The target is the Cys-tRNA(Pro)/Cys-tRNA(Cys) deacylase from Lactobacillaceae.

Target sequence: MSKKKTKISKTLVEKMLDQQKIAYQSIIAPTVKDGDVDSLDTANFPQHTTTIYKTLVLKGTENAILVGVVPLDKHLSYKKLCQLSGDKKVHLLPLKDLEKTTGYVHGANTPIGIYDKLKVPIFYDQQANSEDEIIVSAGKVGRSVQIKVSDLVNITAGKFGDIAEEK

Starting minibinder sequence: MESQIEIEKKAIQIFEEYLEIVENIKDPEELIKEFKKIIKELKELLKGANPELAILILRMIGAIEDDLEYLERRLKEGEEDFFEDFEEN

Here is the predicted structure of the unmutated complex.
Amino acid sequence: MSKKKTKISKTLVEKMLDQQKIAYQSIIAPTVKDGDVDSLDTANFPQHTTTIYKTLVLKGTENAILVGVVPLDKHLSYKKLCQLSGDKKVHLLPLKDLEKTTGYVHGANTPIGIYDKLKVPIFYDQQANSEDEIIVSAGKVGRSVQIKVSDLVNITAGKFGDIAEEK
Amino acid sequence: MESQIEIEKKAIQIFEEYLEIVENIKDPEELIKEFKKIIKELKELLKGANPELAILILRMIGAIEDDLEYLERRLKEGEEDFFEDFEEN
């Protein structure tokens, strides 16, 4: 029996969701702590039928910053995103500028935190519109939230569209 | 069989290596080669990952795959296609 359990603090995204009384499930990869590397209990495995989404940050010709949210197993279609956003051309935000611009490191982008900070357009692939819940980053590496799509889109002022393509 | 904590430590180290590669390597063909190598390493770690750790590793793989696809698309389309788009008003 473990003598010591580390209480894992909430991310800023999780605190924002709590403040707005939005339900979510925290998904936490194992963590390393000095001298207590086996303290993480694996008893709380997430349900694996829920689709994982990734969040890409882009620059466009009309929108200085915009965001695409697509299934992890697909690619963002830059052409389809342009058609939805009204930009003639878009490109990924350079990695050197990402954290300075959004507050998030690569691999931890979150539509919740980015919208809260920047209030920029966020586009969700149409696949999400057919799902009850999806998994997105909670704004730190190894941290995710499972959340109702209707709640996610509402708090990010998001718009659905066909913006993904098969890998 | 590695513990989940050991797999997580390795995945984080590999992802930190990827971030260093992006910051320091300028040659696109060298970047593509390194990205493919790192994706392969992460996919090997994925085989031993429990479900919660798999989400982390898949997200890391996904981020690198997006950079790889973007870079390969630019190389395939060439600077000629880029310059034509850039020079239009």
């Amino acid at each position: 029996m473990s003598k010591k359990k580390t209480k894992i603090s909430k991310t800023l995204v999780e605190k924002m969701l709590d403040q707005q009384k939005i339900a979510y499930q925290s998904i936490i990869a194992p963590t390393v702590k000095d001298g207590d590397v086996d303290s993480l209990d694996t008893a709380n495995f997430p349900q694996h039928t829920t689709t994982i989404y990734k969040t890409l940050v882009l620059k466009g010709t009309e929108n200085a910053i915009l965001v695409g949210v697509v299934p992890l197993d697909k690619h963002l279609s830059y052409k389809k995103l342009c058609q939805l956003s009204g930009d003639k051309k878009v490109h990924l935000l350079p990695l050197k500028d990402l954290e300075k611009t959004t507050g998030y490191v690569h691999g931890a982008n979150t539509p919740i935190g980015i919208y809260d900070k920047l209030k920029v357009p966020i586009f969700y692939d149409q696949q999400a519109n057919s799902e009850d819940e999806i998994i997105v980053s909670a704004g730190k590496v190894g941290r995710s939230v499972q959340i109702k799509v209707s709640d996610l889109v509402n708090i990010t002022a998001g718009k659905f569209g066909d913006i993904a393509e098969e890998k | 069989m590695e513990s989940q904590i050991e797999i997580e430590k390795k995945a984080i180290q590999i992802f930190e290596e990827y971030l260093e590669i992006v910051e320091n390597i300028k040659d696109p063909e060298e970047l593509i080669k390194e990205f493919k190598k790192i994706i392969k390493e992460l996919k090997e770690l994925l085989k031993g990952a429990n479900p919660e750790l798999a989400i982390l590793i898949l997200r890391m793989i996904g981020a690198i795959e997006d950079d790889l696809e973007y870079l390969e698309r630019r190389l395939k389309e060439g600077e000629e296609d880029f310059f034509e788009d850039f020079e239009e008003n």

All structures and outcomes here are computed predictions, and none has been measured in an experiment.

## Mutant 1

Q: Binder Ile55, in helix 3, rests against target Ile27 and Ile52. What does p.Ile55Met do?

A: It ranks worse, so the starting design stays. The mutant cannot be placed reliably on the target, leaving its contacts unknown. This hydrophobic patch may prefer a compact, branched side chain to a long, flexible one.

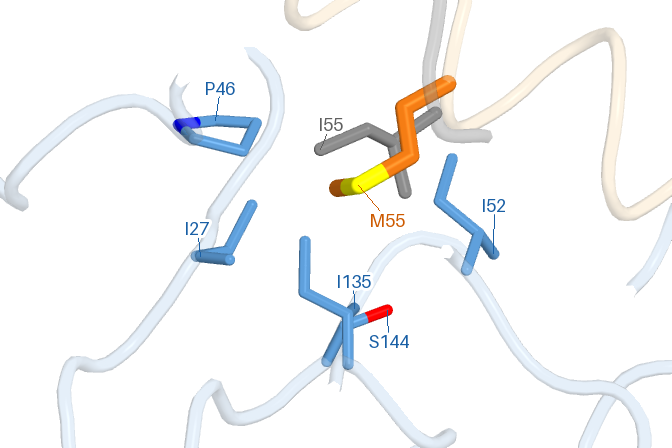
Binder p.Ile55Met, with the old side chain in gray, the new in orange, and target residues including Ile27, Ile52 and Ile135 in blue. These views use one predicted model apiece and draw its polar contacts as dashes; the text counts only contacts that most of the models share.

## Mutant 2

Q: How do p.Glu8Ala in helix 1 and p.Glu52Pro and p.Tyr70Phe in helix 3 fare together?

A: They rank about level with the start and are not kept. Binder Ala8 gives up a hydrogen bond to the backbone of target Thr31 and meets Pro30 instead. Phe70 retains target Tyr78 but loses His91 and Leu92. Pro52 settles against target Ala29, Thr42 and Phe45, where glutamate only grazed the surface, so gains may offset losses.

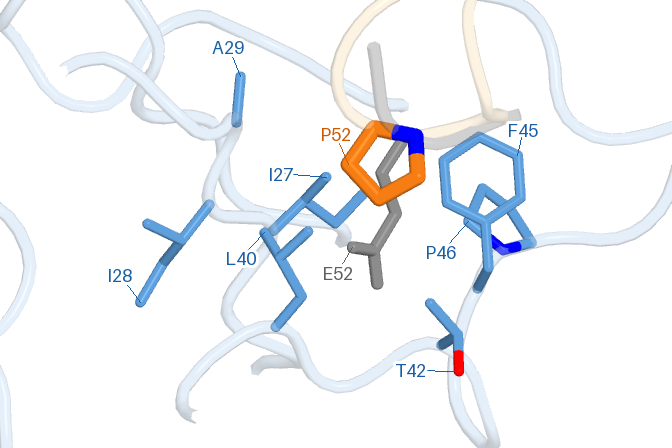
Binder p.Glu52Pro near target Ala29, Thr42 and Phe45.

## Mutant 3

Q: What about p.Glu8Asp, p.Val22Tyr and p.Tyr70Leu?

A: This mutant comes out behind in the prediction and is dropped. Originally, binder Glu8 hydrogen-bonds to target Thr31, Val22 in helix 1 touches target Leu95, and Tyr70 lies against target Tyr78, His91 and Leu92. No dependable arrangement emerges afterward. Shorter reach at 8, added bulk at 22 or the missing ring at 70 could each contribute.

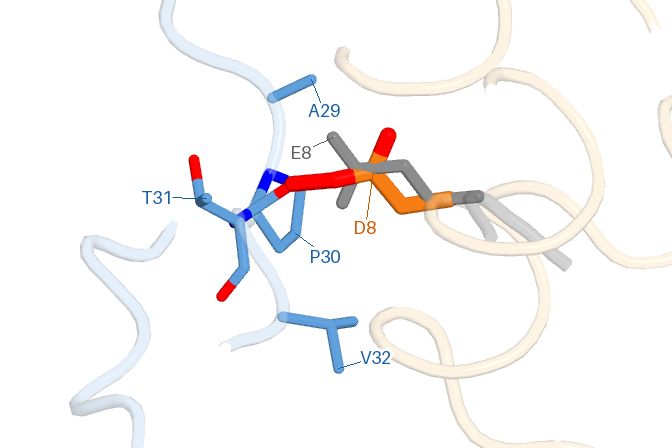
Binder p.Glu8Asp beside target Pro30, Thr31 and Val32.

## Mutant 4

Q: What follows from p.Ile5Glu in helix 1 with p.Arg59Gln and p.Glu69His in helix 3?

A: Predicted binding is stronger, making this the best design so far. Binder Glu69 sat near the similarly charged target Glu165, whereas His69 hydrogen-bonds to it and still touches target His75. Gln59 keeps arginine's hydrogen bond to target Ser144 but loses Ser137 and the Tyr53 backbone. Position 5 moves from target Pro30 to Thr31. Relief of charge repulsion is a plausible cause, but the binder also shifts, and no mutation is tested alone.

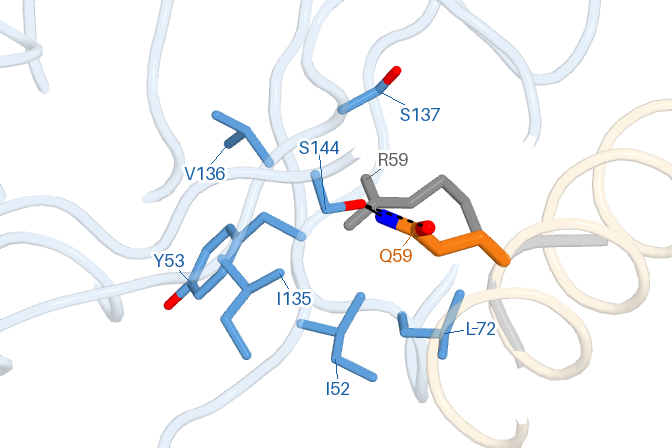
Binder p.Arg59Gln near target Tyr53, Ser137 and Ser144.

## Mutant 5

Q: Building on mutant 4, where do p.Glu5Asp, p.Met60Tyr and p.Tyr70Phe lead?

A: The result ranks far worse and is discarded. Beforehand, binder Glu5 touches target Thr31, Met60 in helix 3 skims target Val141, and Tyr70 occupies the patch around target Tyr78. The mutant has no trustworthy placement to compare. Phe70 was tolerated in mutant 2, which casts some suspicion on the shorter Asp5 or the bulky Tyr60.

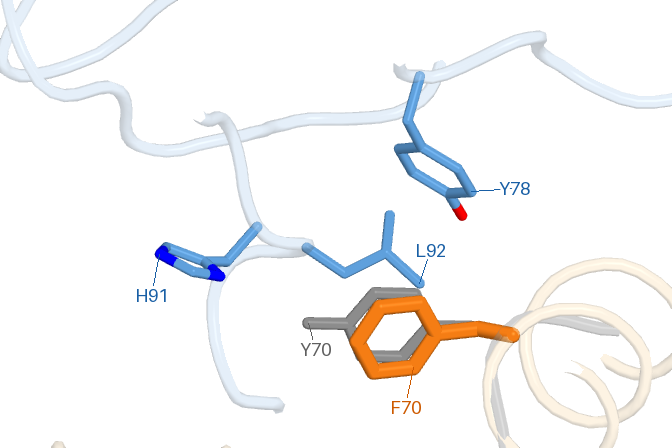
Binder p.Tyr70Phe, overlaid on the earlier design's pose, with target Tyr78, His91 and Leu92.

## Mutant 6

Q: Does p.Phe82Leu, in a loop near the binder's C terminus, make a difference?

A: Predicted binding is essentially unchanged, and mutant 4 stays. Neither side chain has a lasting contact with the target. The binder does shift, which these contacts do not explain.

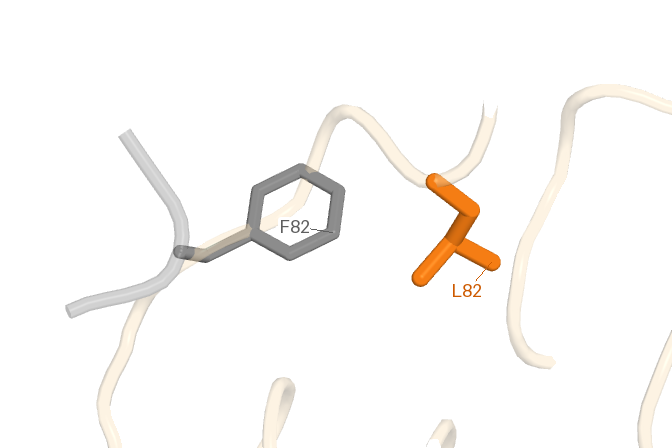
Binder p.Phe82Leu, with the old binder overlaid on the new pose and no target residue close enough to draw.

## Mutant 7

Q: What happens with p.Asp66Trp in helix 3?

A: It falls far behind in the prediction and is not kept. Binder Asp66 forms a salt bridge with target Lys54 and fits against both Lys54 and Leu56. With tryptophan, the binder's position becomes uncertain. The negative charge is gone, and the large, rigid ring may not fit the space.

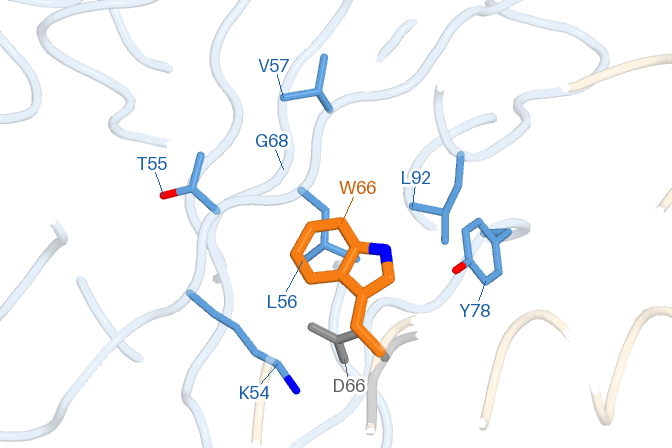
Binder p.Asp66Trp, overlaid on the earlier design's pose, among target Lys54, Leu56, Tyr78 and Leu92.

## Mutant 8

Q: The binder's own Leu56, in helix 3, touches target Val141 and Gly142. How does p.Leu56Met fare?

A: It ranks far better and becomes the best design so far. Met56 keeps both contacts and also reaches target Ala29, although binder Leu19 loses target Leu95. The longer, unbranched side chain probably helps by spanning the gap between two target loops.

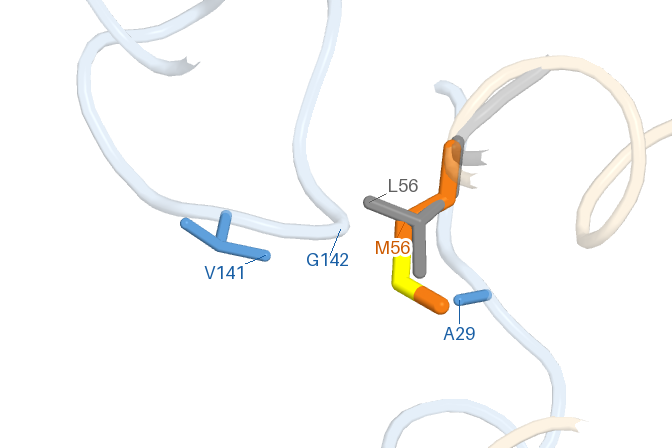
Binder p.Leu56Met with target Ala29, Val141 and Gly142.

## Mutant 9

Q: With Met56 in place, what comes of p.Tyr70Met plus the loop mutations p.Glu84Phe and p.Phe86Asp?

A: Predicted binding is weaker, so mutant 8 stands. Binder Met70 still meets target Tyr78, His91 and Leu92, but lacks the hydrogen bond that Tyr70 makes to His91 in mutant 8. Position 84 remains unengaged, and Asp86 only brushes target Lys96. Binder Tyr18 gains target Leu95, while binder Leu58 and Gln59 lose target Leu72 and Ile52, respectively. Position 70 is a suspect, though this mutant cannot isolate it.

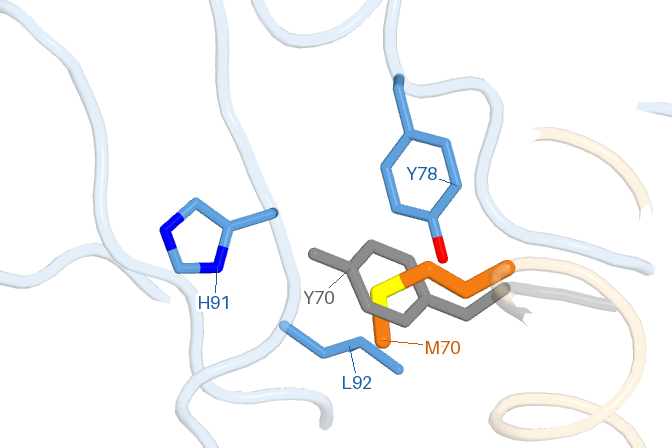
Binder p.Tyr70Met beside target Tyr78, His91 and Leu92.

## Mutant 10

Q: What if three acidic residues become neutral, through p.Glu8Tyr, p.Glu65Ser and p.Asp66Asn?

A: The mutant ranks worse and is set aside. Binder Tyr8 touches target Thr31 without glutamate's hydrogen bonds. In helix 3, Ser65 loses the salt bridge to target Lys167, and Asn66 replaces the one to target Lys54 with a hydrogen bond. Together, these polar losses seem to outweigh a new contact between binder Glu52 and target Ile28.

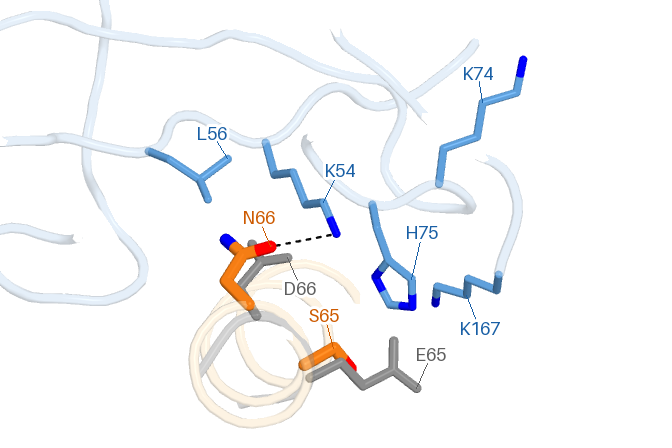
Binder p.Asp66Asn and p.Glu65Ser near target Lys54, Leu56, His75 and Lys167.

## Mutant 11

Q: How do p.Glu52Asp, p.Asp66Leu and p.Arg73Tyr, all in helix 3, compare?

A: They come out roughly even with mutant 8, which stays. Salt bridges from binder positions 52 and 66 to target Lys33 and Lys54 disappear. Asp52 instead touches target Ile27, Leu66 nestles against target Leu56, Leu92 and His106, and Tyr73 keeps arginine's contact with target Tyr78. Binder His69 gains a hydrogen bond to the backbone of target Leu76, while binder Leu58 loses target Leu72. Hydrophobic packing at 66 may compensate for the lost charge.

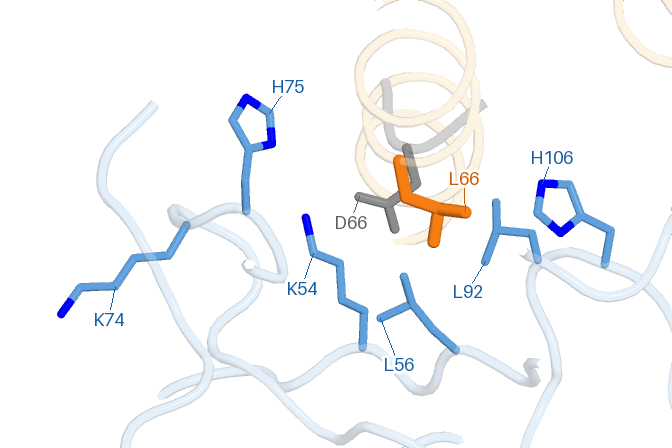
Binder p.Asp66Leu among target Lys54, Leu56, Leu92 and His106.

## Mutant 12

Q: What is the effect of p.Glu5Val, p.Arg73Lys and p.Glu84Gln?

A: The ranking hardly moves, and none is carried forward. Binder Val5 rests on target Lys33, removing a negative charge near target Asp34. Lys73 still touches target Tyr78, and Gln84 finds no stable partner. Binder Glu8 gains target Pro30 as binder Gln59 loses target Ile52, so small effects may cancel.

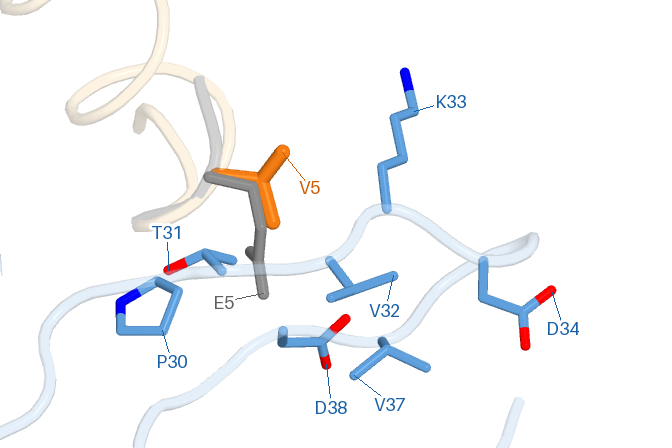
Binder p.Glu5Val near target Val32, Lys33 and Asp34.

## Mutant 13

Q: What does p.Tyr70Met do by itself?

A: It comes out behind in the prediction, so binder Tyr70 stays. Methionine again keeps the neighboring contacts but loses the hydrogen bond to target His91. Binder Asp67 also loses its hydrogen bond to target His106, while binder Glu5 and Glu52 pick up target Thr31 and Ile28. Since mutant 2 tolerated phenylalanine, the aromatic ring may matter at least as much as the hydroxyl.

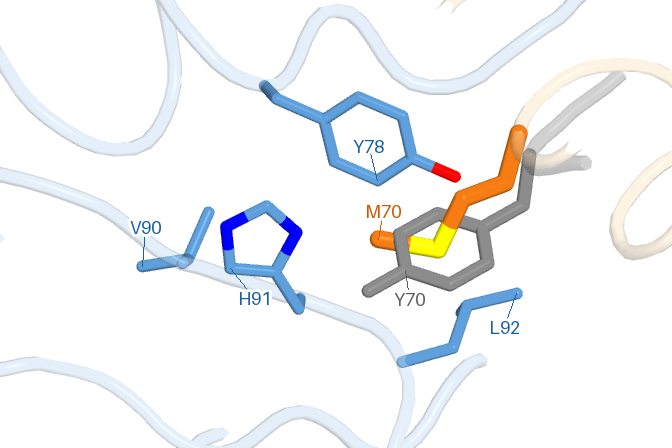
Binder p.Tyr70Met with target Tyr78, Val90, His91 and Leu92.

## Mutant 14

Q: Binder Leu53, in helix 3, lies against target Pro30. What does p.Leu53Lys bring?

A: Predicted binding is far weaker, and leucine stays. Lys53 makes no persistent contact, and the binder shifts. Binder Glu8 loses its hold on target Thr31, and binder Tyr18 its hydrogen bond to target His106. Leucine's nonpolar contact with proline may therefore help position helix 1 as well, a role that suits a charged side chain poorly.

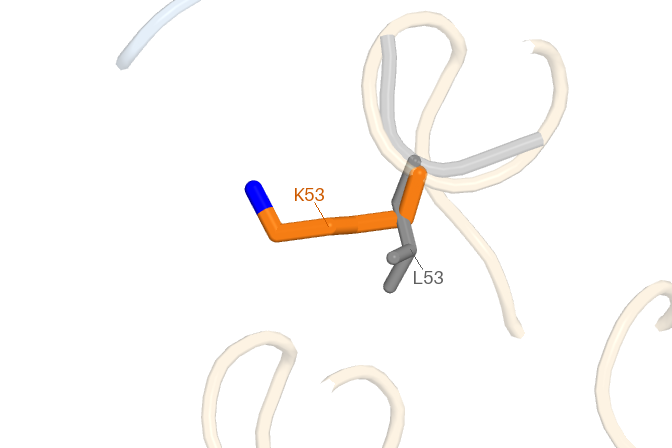
Binder p.Leu53Lys, with the old binder overlaid on the new pose and no target residue within drawing range.

## Mutant 15

Q: How does the design respond to p.Glu52Pro, p.Ile55Val and the loop mutation p.Asp85Gly?

A: It comes out ahead in the prediction and becomes the best design so far. Binder Val55, branched like isoleucine but smaller, keeps target Ile27 and Ile52. Pro52 gives up the salt bridge to target Lys33 and the contact with Phe45, and only skims the surface. Position 85 stays unengaged. Elsewhere, binder Phe15 gains target Gly107, and binder Leu58 gains target Ile52. The helices may sit more snugly, but no single mutation can be credited.

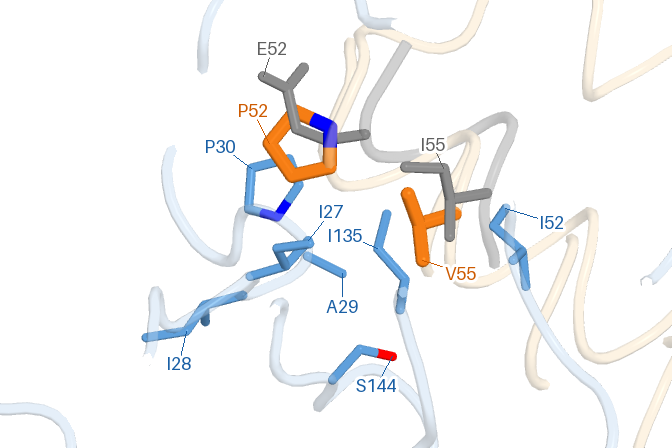
Binder p.Ile55Val and p.Glu52Pro near target Ile27, Ile28, Ala29 and Ile52.

## Mutant 16

Q: Starting from mutant 15, what do p.Met56Phe, p.Gln59Lys and p.Phe83Val do?

A: They rank far worse and are dropped. Binder Phe56 keeps target Ala29 and Gly142 but loses Val141. Lys59 still hydrogen-bonds to target Ser144 but leaves Ile52, and loop position 83 loses its faint touch on target Leu92 and Pro94. The binder shifts, and its Phe15, Leu19 and Leu58 lose packing too. A rigid ring at 56 may fit less well than methionine, though the other mutations could contribute.

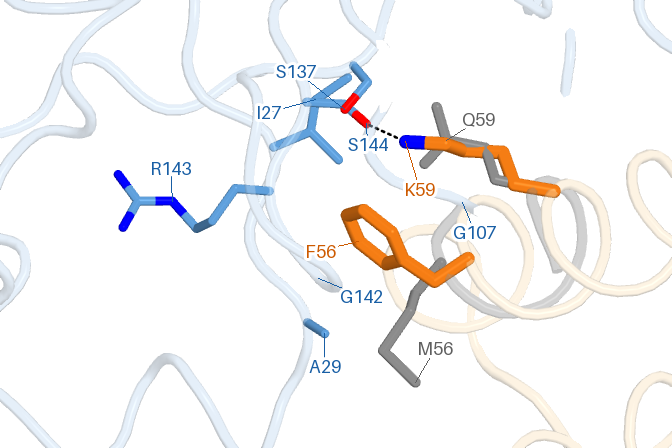
Binder p.Met56Phe and p.Gln59Lys near target Ala29, Gly142 and Ser144.

## Mutant 17

Q: What about p.Asn50Ile, in the loop before the binder's helix 3?

A: It ranks about the same and is not adopted. Both side chains only graze target Pro30, so the added hydrophobic surface probably remains largely unburied.

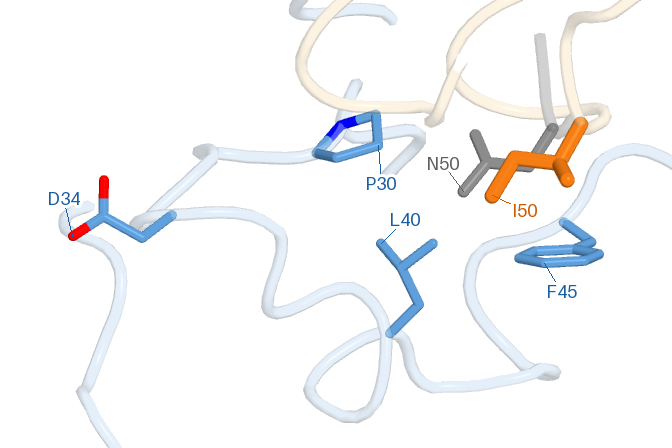
Binder p.Asn50Ile with target Pro30, Asp34, Leu40 and Phe45.

## What the predictions favor

Mutant 15 is the best design overall, ranking far better than the start, with a confidently predicted interface. It carries p.Ile5Glu, p.Glu52Pro, p.Ile55Val, p.Leu56Met, p.Arg59Gln, p.Glu69His and p.Asp85Gly.

Final sequence: MESQEEIEKKAIQIFEEYLEIVENIKDPEELIKEFKKIIKELKELLKGANPPLAVMILQMIGAIEDDLHYLERRLKEGEEDFFEGFEEN

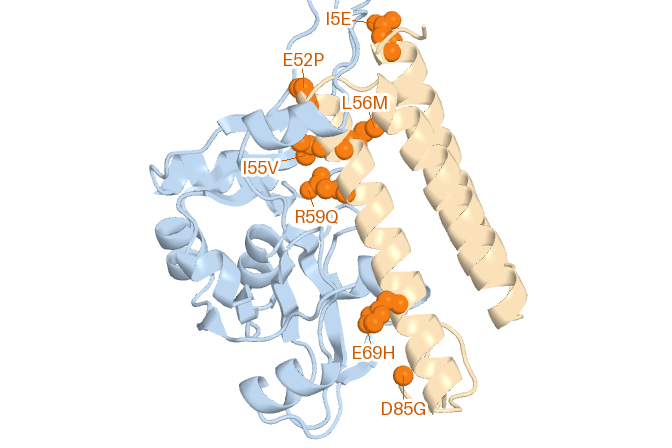
The final complex, with the target in pale blue, the binder in pale orange and side chains that differ from the start as orange spheres.

The predictions favor well-fitted nonpolar side chains early in the binder's helix 3. Leu53 covers target Pro30, a branched valine or isoleucine at 55 meets target Ile27 and Ile52, and flexible Met56 spans target Ala29, Val141 and Gly142. Met56 is the only improvement traced to a single mutation.

Farther along, the favored design pairs polar groups: binder Gln59 with target Ser144, Glu65 with target Lys167, Asp66 with target Lys54, and His69 with target Glu165. The evidence here comes mostly from combined mutations, and one combination tolerates leucine at 66. An aromatic residue at 70, tyrosine in the best design, suits target Tyr78, His91 and Leu92.

From helix 1, binder Glu8 lies against target Pro30 and Thr31, although alanine is tolerated there in combination. Binder Phe15, Tyr18 and Leu19 join Ala63 and Asp67 of helix 3 around target His106, a cluster that no mutation tests directly. Single changes at the binder's loop positions 50 and 82 make little difference.

The predictions argue most directly against lysine at binder position 53, tryptophan at 66, and methionine at 55 or 70. They also disfavor removing the acids at 8, 65 and 66 together and, less certainly, placing aromatic rings at 56 or 60.